# Side-chain replacements in a minibinder for YbeY

The target is the rRNA maturation RNase YbeY from Candidatus Roizmanbacteria.

Target sequence: MIIVNSDPRYHITKKKIKLYASSTLLSLGISDNYDVNIIFVGKRKMKTIAYKYKHENFALPVLTFPYVDDKNEQNKLLGEIFICYPQALLLAAEKEKKVYDMIEQLIEHGIKNLVNET

Starting binder sequence: DKVEKMRDFVKKVVRVIAKNYGIDDKDGKKLLKMAAKVNSKKTKKKVMKKMAKFLIKAFPFDDDEDDEEFVAELLEAIAEKFKELQ

Here is the predicted structure of the unmutated complex.
């Protein structure tokens, strides 16, 4: 199951994002039994997350946190993908893409990172 | 030419915002006209302030302080990109 958390300021369609993420997981051979959390955040929150967990002092466009290996076989969470919406807007402008297309690329990148683990 | 590259980047950002938020053609043309006035560091600052005021009014949100924070985050990111475009 794909869970999407966002903000009213961010012009996104959660249904389309869930469908795209599910399709991407299936294309990589991942069962639809696995969960992925996709969280849209602003620049300030992304900078805080990047500093705390990656020791980076700037807002990245996407960060991924794979579910750490534990022995909880009841938990089917692959991990979490944080997307910085302001950075996605600027990246879309730089690459001359629609914002939605850029967000899809960031989701795909994040999913591939989760699947590829370390 | 750093100023021209910055002006072009600001125009691209304006086009993306206008299309993504459904800003009508009249308001989109005003944003592009503001962006076209970037021709120095001094005018960049003035242009960004005018765009911030306009974006706060143009966004489809009913309120408030969160719009100001979002606009500030965008303006900061644009300024950082200007450093990279040198």
């Amino acid at each position: 199951m794909i869970i999407v958390n966002s903000d009213p300021r961010y012009h996104i369609t959660k249904k389309k994002i869930k469908l795209y993420a599910s399709s991407t997981l299936l294309s990589l051979g991942i069962s639809d039994n696995y969960d992925v959390n996709i969280i849209f955040v602003g620049k300030r929150k992304m900078k805080t997350i990047a500093y705390k967990y990656k020791h980076e002092n700037f807002a990245l466009p996407v960060l991924t946190f794979p579910y750490v290996d534990d022995k909880n076989e009841q938990n089917k969470l692959l991990g979490e993908i944080f997307i910085c919406y302001p950075q996605a807007l600027l990246l879309a402008a730089e690459k001359e893409k629609k914002v939605y297309d850029m967000i899809e690329q960031l989701i795909e990148h994040g999913i591939k990172n989760l699947v590829n683990e370390t | 030419d750093k100023v021209e590259k910055m002006r072009d980047f600001v125009k691209k950002v304006v086009r993306v915002i206008a299309k993504n938020y459904g800003i009508d053609d009249k308001d989109g043309k005003k944003l592009l006209k503001m962006a076209a006035k970037v021709n120095s560091k001094k005018t960049k600052k003035k242009v960004m302030k005018k765009m911030a005021k306009f974006l706060i009014k143009a966004f489809p949100f009913d309120d408030d302080e969160d719009d100001e924070e979002f606009v500030a985050e965008l303006l900061e990111a644009i300024a950082e990109k200007f450093k990279e475009l040198q």

Every structure and binding change described here is a computed prediction rather than a measurement.

## F61Y and E76K

The binder's F61, in a loop, rests against target R9, and its E76, in helix 4, lies against target K43. Do F61->Y and E76->K impair binding? Yes, predicted binding is severely impaired, and no reliable pose emerges. A lysine beside target K43 could be repelled, though the added hydroxyl at 61 may also matter. The starting sequence remains the working design, the best so far and the basis for the next candidate.

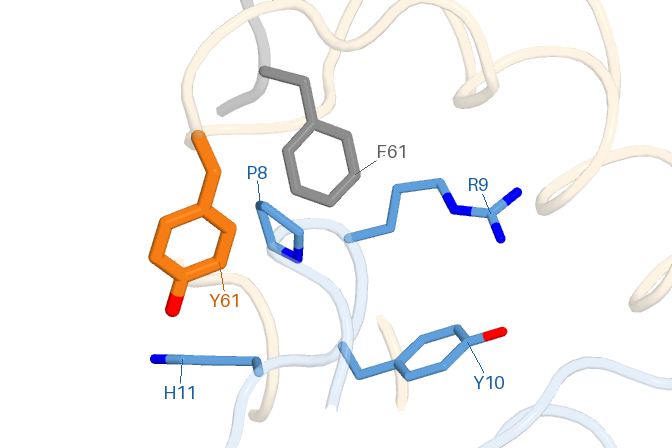
F61->Y, overlaid on the earlier pose near target P8, R9, Y10 and H11, with the old side chain gray, the new one orange and target residues blue. Here and below, any dashes link polar atoms that lie close in one sampled model; the text goes by what most predictions agree on, which may be fewer bonds.

## E73R

Binder E73, in helix 4, sits against target G42 and K43. Does E73->R compromise binding relative to the working design? Yes, badly, in the prediction, and the candidate is dropped. It has no dependable placement on the target, plausibly because arginine brings positive charge to the already positive K43 and R44.

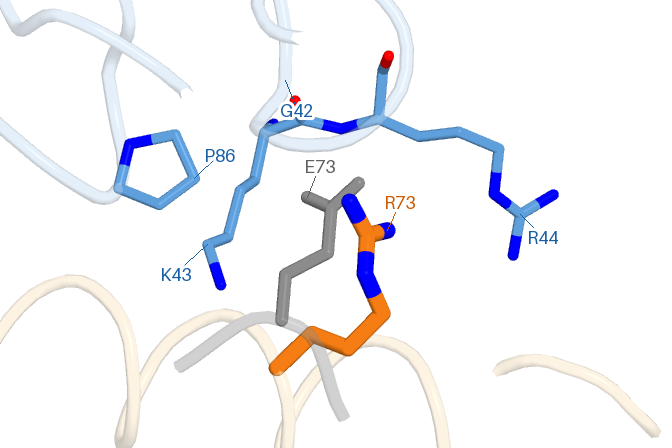
E73->R, overlaid on the earlier pose beside target G42, K43, R44 and P86.

## A77L

Binder A77, also in helix 4, touches only target L90. Does A77->L make this a weaker binder? No, it is predicted to be a much stronger one. Leucine keeps L90 and also reaches target K43, P86 and Q87, so its larger nonpolar side chain probably fills space that alanine leaves empty. This becomes the working design.

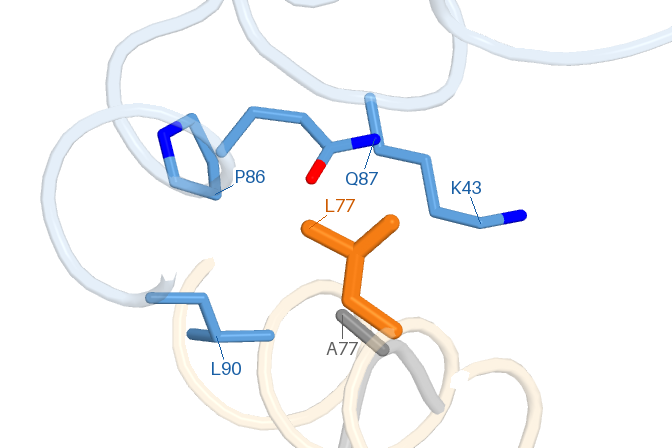
A77->L among target K43, P86, Q87 and L90.

## N20Q

In helix 1, binder N20 makes a backbone hydrogen bond with target H11, hydrogen-bonds to Y85 and touches V99. Does N20->Q impair binding? No, modelled binding is about the same. Glutamine preserves these interactions, nestles against H11 and adds a hydrogen bond to its backbone. The extra contacts bring no clear benefit, and the working design stays.

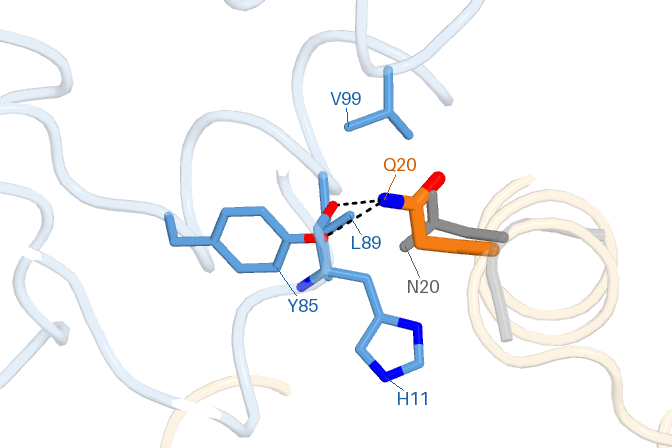
N20->Q with target H11, Y85, L89 and V99.

## N20Q and D67S

Binder N20 meets target H11, Y85 and V99, while D67, in helix 4, forms a salt bridge with target R9 in the working design. Does N20->Q together with D67->S compromise binding? No, the pair is a predicted improvement, and both are carried forward.

Q20 makes the same contacts as in the previous candidate. S67 has no lasting contact, binder E69 takes over the bridge to R9, and binder F70 leaves target P86. Since Q20 alone changes little, the gain likely depends on S67, alone or with Q20, perhaps through this change of partner for R9.

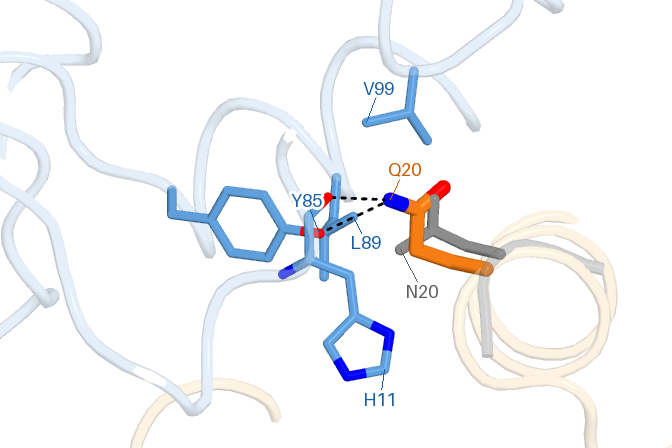
N20->Q in the paired candidate, beside target H11, Y85, L89 and V99.

## F9L and V16A

Along helix 1, binder F9 covers target L90 and E94, and V16 touches target A93. Do F9->L and V16->A make a weaker binder? Yes, a far weaker one by prediction, so neither is kept.

The smaller residues retain their partners, but binder V13 loses target L90, while binder F70 and L74 pick up target P86 and L89, respectively. Less nonpolar bulk may loosen the fit of helix 1, although the two effects cannot be separated.

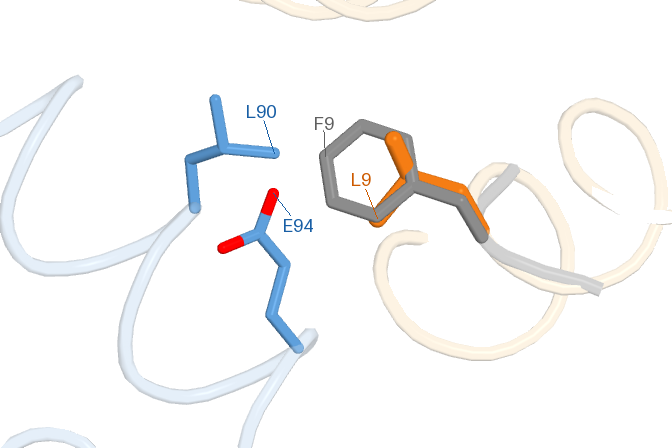
F9->L next to target L90 and E94.

## E69R and K81E

In helix 4, binder E69 forms a salt bridge with target R9, and K81 forms one with target E94. Do the charge reversals E69->R and K81->E impair binding? Yes, computed binding falls sharply, and both are discarded.

R69 sits near the like-charged target R44, and E81 makes no stable contact. Binder Q20 and E76 lose their packing against target H11 and K43, while binder L74 gains target L89 and L90. The broken charge pairing is the likely cause, with either reversal possibly contributing.

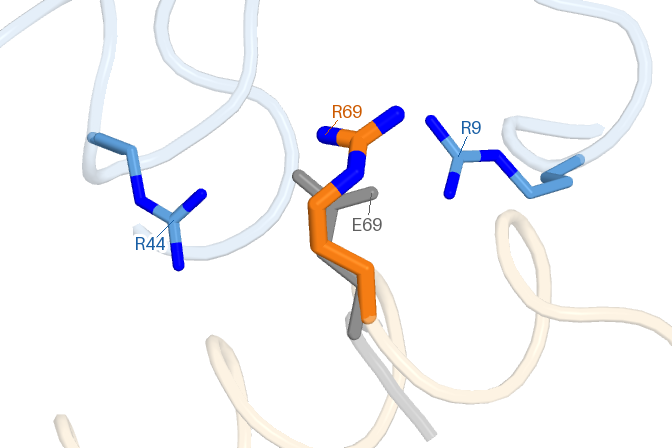
E69->R near target R9 and R44.

## D64I and L75I

Binder D64 and L75 belong to helix 4, and neither consistently touches the target. Do D64->I and L75->I compromise binding relative to the working design? No, they improve it in the prediction, and both join the working design. Neither isoleucine engages the target, so contacts do not explain the gain. An effect on the binder's own shape is possible, from either replacement.

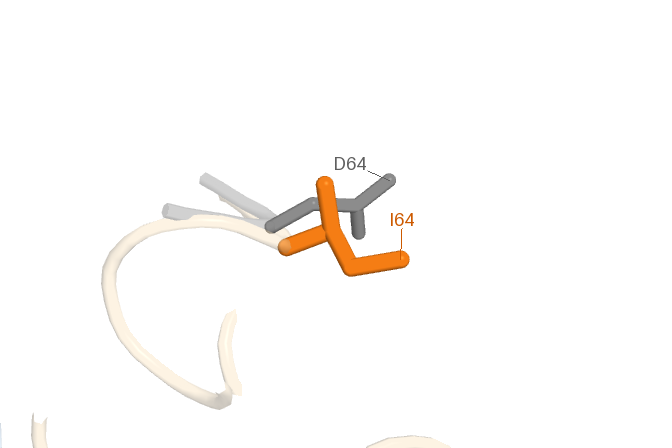
D64->I, with no target residue close enough to draw.

## E65D and K81R

In helix 4, binder E65 has no regular partner on the target, while K81 pairs with target E94. Do E65->D and K81->R weaken the binder? No, expected binding is essentially unchanged. D65 stays out of the interface and R81 keeps the salt bridge, which suggests that either positive side chain serves. Neither is adopted.

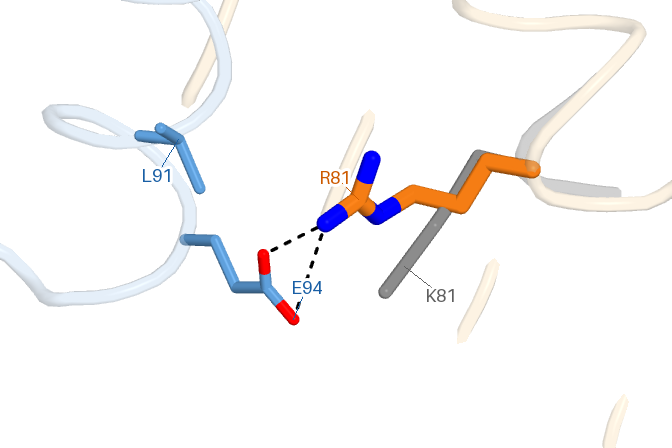
K81->R beside target L91 and E94.

## F61I and L77Y

The binder's loop residue F61 leans on target R9, and L77 fits among target K43, P86, Q87 and L90. Do F61->I and L77->Y impair binding? Yes, heavily: the prediction finds no convincing pose, and the pair is rejected. Tyrosine may be too large for the space leucine fills, or R9 may need phenylalanine's flat ring.

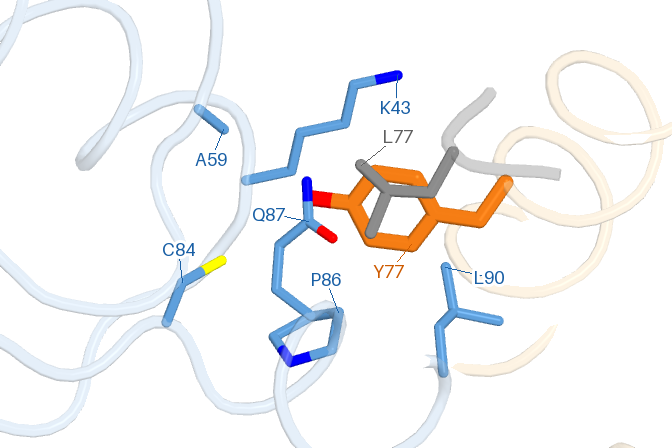
L77->Y with target K43, A59, C84, P86, Q87 and L90.

## E65D

Binder E65 lies outside the steady interface. Does E65->D alone compromise binding? No, it is predicted to match the working design, which stays in place. Aspartate keeps the charge and likewise finds no partner on the target.

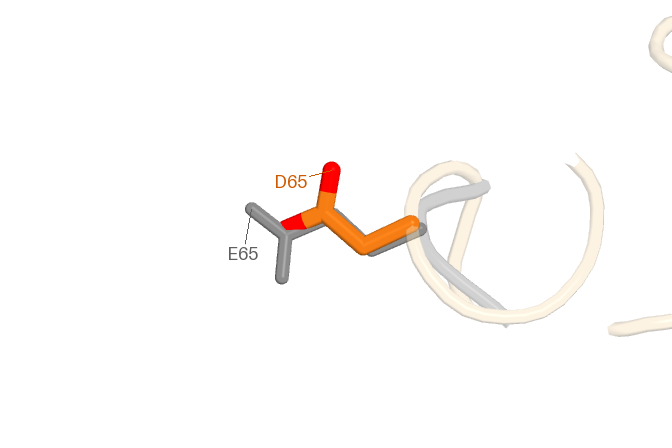
E65->D, with no target residue within drawing range.

## D66V

Binder D66, early in helix 4, lies against target R9. Does D66->V make this a weaker binder? Yes, much weaker in the prediction, with no trustworthy pose, and it is set aside. Valine removes a negative charge next to arginine and is a relatively poor helix former, and either could explain the loss.

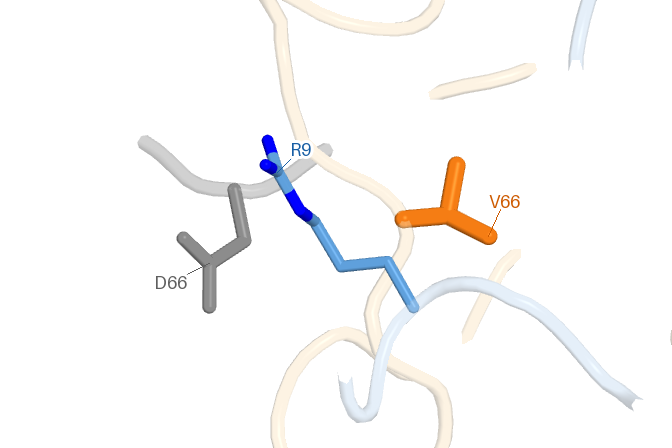
D66->V, overlaid on the earlier pose next to target R9.

## R7Q

Binder R7, in helix 1, makes no persistent contact with the target. Does R7->Q impair binding? No, predicted binding is left intact. Glutamine makes none either, so this charge seems unimportant to the interface. The working design keeps R7.

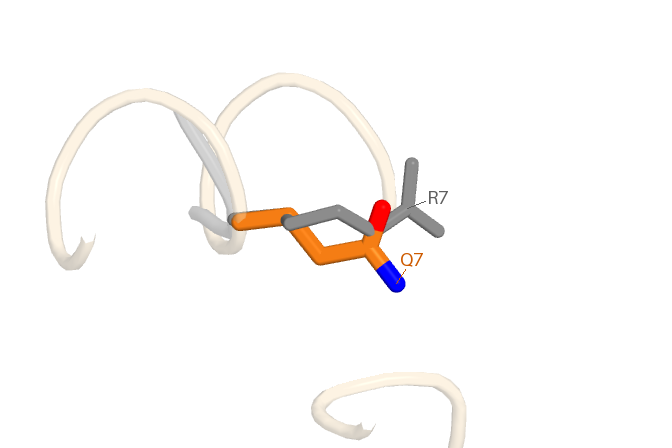
R7->Q, with no target residue near enough to show.

## D66W and E76Q

Binder D66 adjoins target R9, and E76 now forms salt bridges with target K43 and R44. Do D66->W and E76->Q compromise binding relative to the working design? Yes, the computed loss is large, the pose is uncertain, and both are dropped. Each removes an acid from beside positive target residues. Given the valine result, losing D66 might be enough, so the cost of Q76 is unknown.

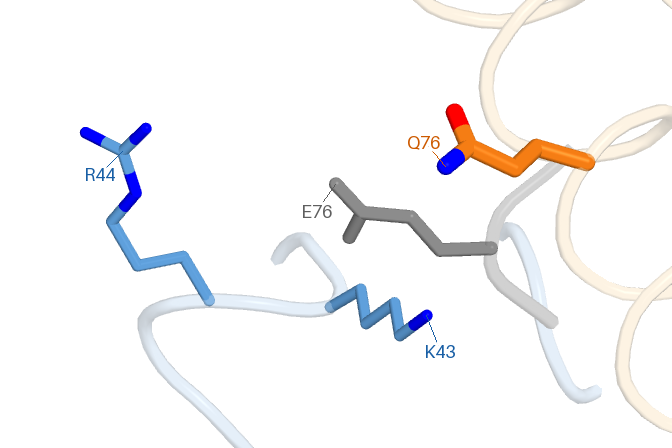
E76->Q beside target K43 and R44.

## Y21H

Binder Y21, in helix 1, hydrogen-bonds to the backbone of target R9 and rests on H11. Does Y21->H make a weaker binder? Yes, it is predicted to be far weaker and is not kept.

Histidine instead touches target Y10 and Y85, hydrogen-bonding to the latter. Binder Q20 loses its own bond to Y85 and its packing on H11, while binder D66 gains a backbone hydrogen bond with R9. The shorter ring probably cannot reach as far as tyrosine's hydroxyl, and the rearranged contacts do not seem to compensate.

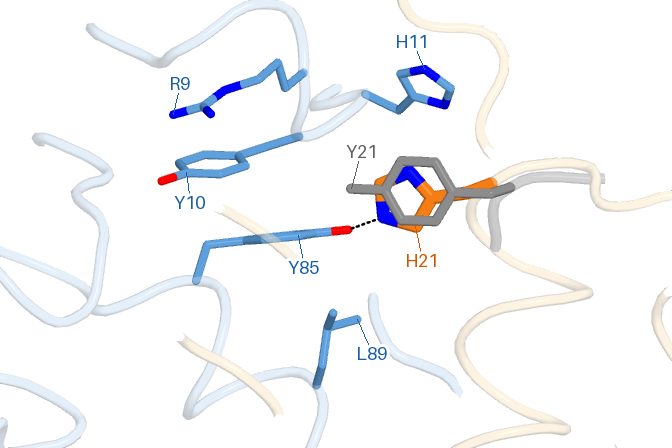
Y21->H among target R9, Y10, H11, Y85 and L89.

## F9I and F70R

Binder F9 lies over target L90 and E94, and F70, in helix 4, sits against target Y10, Y85 and L89. Do F9->I and F70->R impair binding? Yes, modelled binding drops steeply, with no credible pose, and neither is retained. Arginine would put a charge into a largely nonpolar patch near target R9, while isoleucine may cover L90 less well.

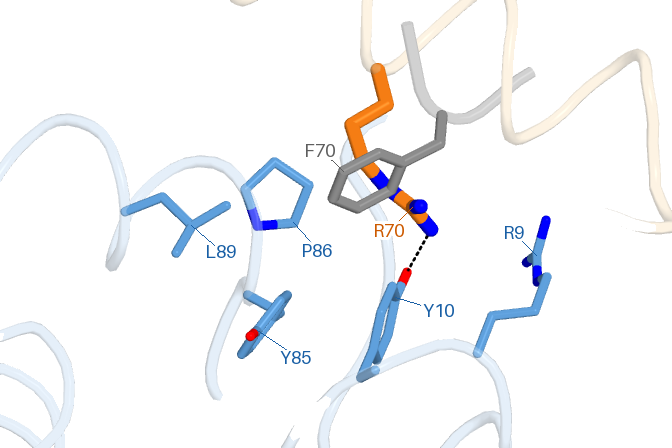
F70->R with target R9, Y10, Y85, P86 and L89.

## K19N and K81R

Binder K19, in helix 1, has no firm target contact in the working design, and K81 bridges to target E94. Do K19->N and K81->R compromise binding? No, the prediction is about level, so the working design stands. N19 remains unengaged. R81 keeps the bridge, touches target L90 and E94 and hydrogen-bonds to Q87, but these additions bring no evident gain.

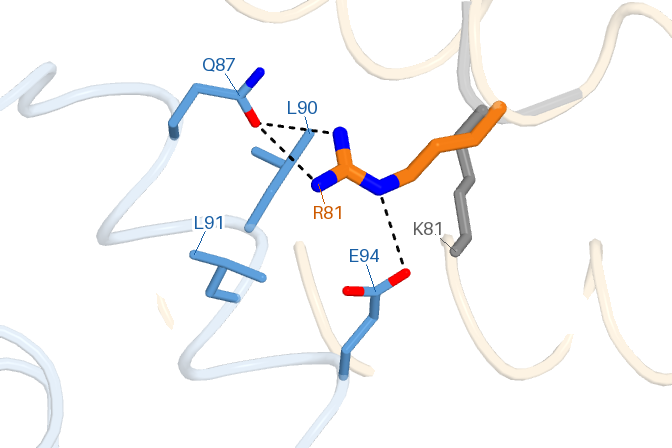
K81->R near target Q87, L90, L91 and E94.

## E69D and F70Y

Binder E69 pairs with target R9, and its neighbor F70 contacts target Y10, Y85 and L89. Do E69->D and F70->Y weaken the binder? Yes, predicted binding is weaker, and both are left out. D69 only grazes R9, while Y70 keeps Y10 and Y85 but trades L89 for P86. Aspartate may be too short for the salt bridge, or the added hydroxyl may shift the ring.

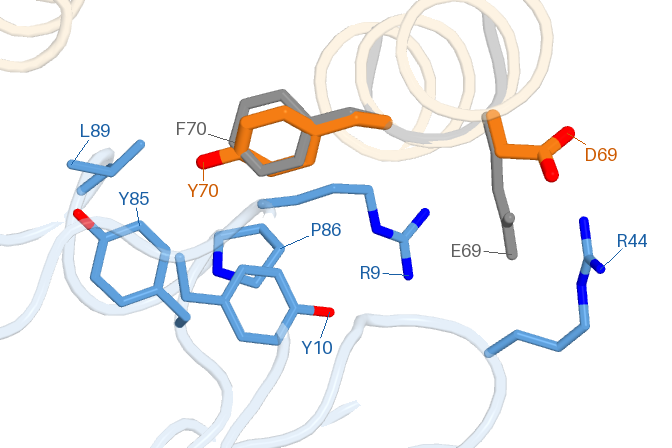
F70->Y and E69->D with target R9, Y10, R44, Y85, P86 and L89.

## V3I and D66V

Binder V3, in helix 1, makes no sustained target contact, while D66 sits against target R9. Do V3->I and D66->V impair binding? Yes, severely in the prediction, which gives no reliable pose, and both are discarded. V66 alone does the same, so it probably accounts for the loss, and I3 offers no rescue.

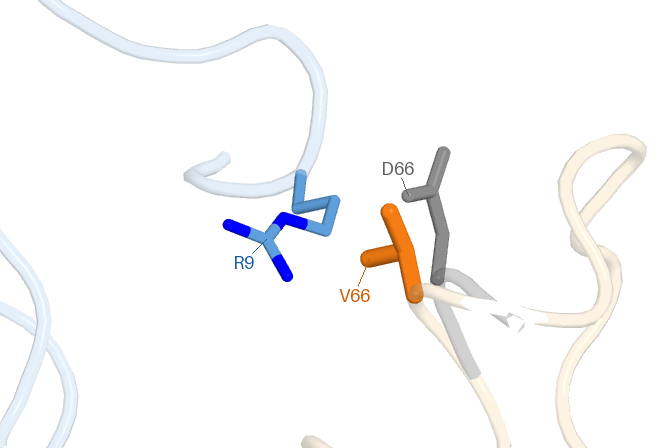
D66->V in the paired candidate, overlaid on the earlier pose beside target R9.

## The resulting design

The best design carries N20->Q, D64->I, D67->S, L75->I and A77->L. It is predicted to bind far better than the starting sequence, with a confidently modelled interface.

Final binder sequence: DKVEKMRDFVKKVVRVIAKQYGIDDKDGKKLLKMAAKVNSKKTKKKVMKKMAKFLIKAFPFDDIEDSEEFVAELIELIAEKFKELQ

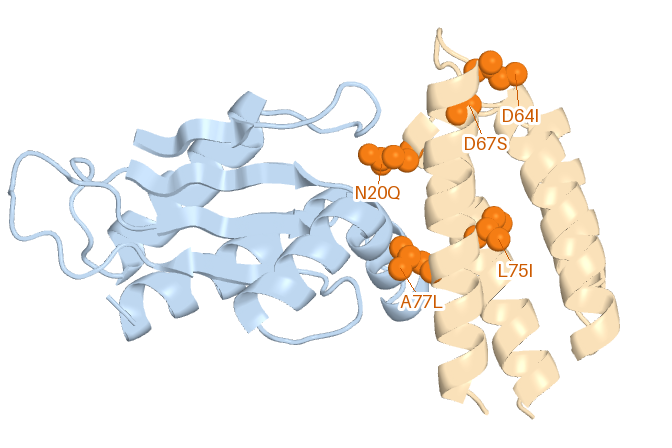
The whole final complex, with the target pale blue, the binder pale orange and the side chains that differ from the start as orange spheres.

## What this target wants

The predictions favor close nonpolar packing on the target's helical stretch from Y85 to E94. Leucine at binder position 77 gives the clearest gain, supported by F70 and L74 in helix 4 and F9, V13 and V16 in helix 1. Candidates that shrink F9 and V16, or put tyrosine at 77 or 70 or arginine at 70, fare worse, though each carries paired replacements.

Around target R9 and H11, the predictions favor keeping binder Y21 for its hydrogen bond, D66 as a small acid and E69 as a longer one. F61 also seems worth keeping, although it is never replaced alone. Either asparagine or glutamine serves at 20.

Charges are best matched to the target. Binder E73, E76 and E80 face target K43 and R44, while binder K12 and a lysine or arginine at 81 meet target E96 and E94. Binder positions 7, 19 and 65 tolerate the replacements tried, and the gains involving S67, I64 and I75 come without direct contacts from those residues. Above all, the predictions argue against arginine at 73, valine at 66, histidine at 21 and reversing the charges that pair with the target.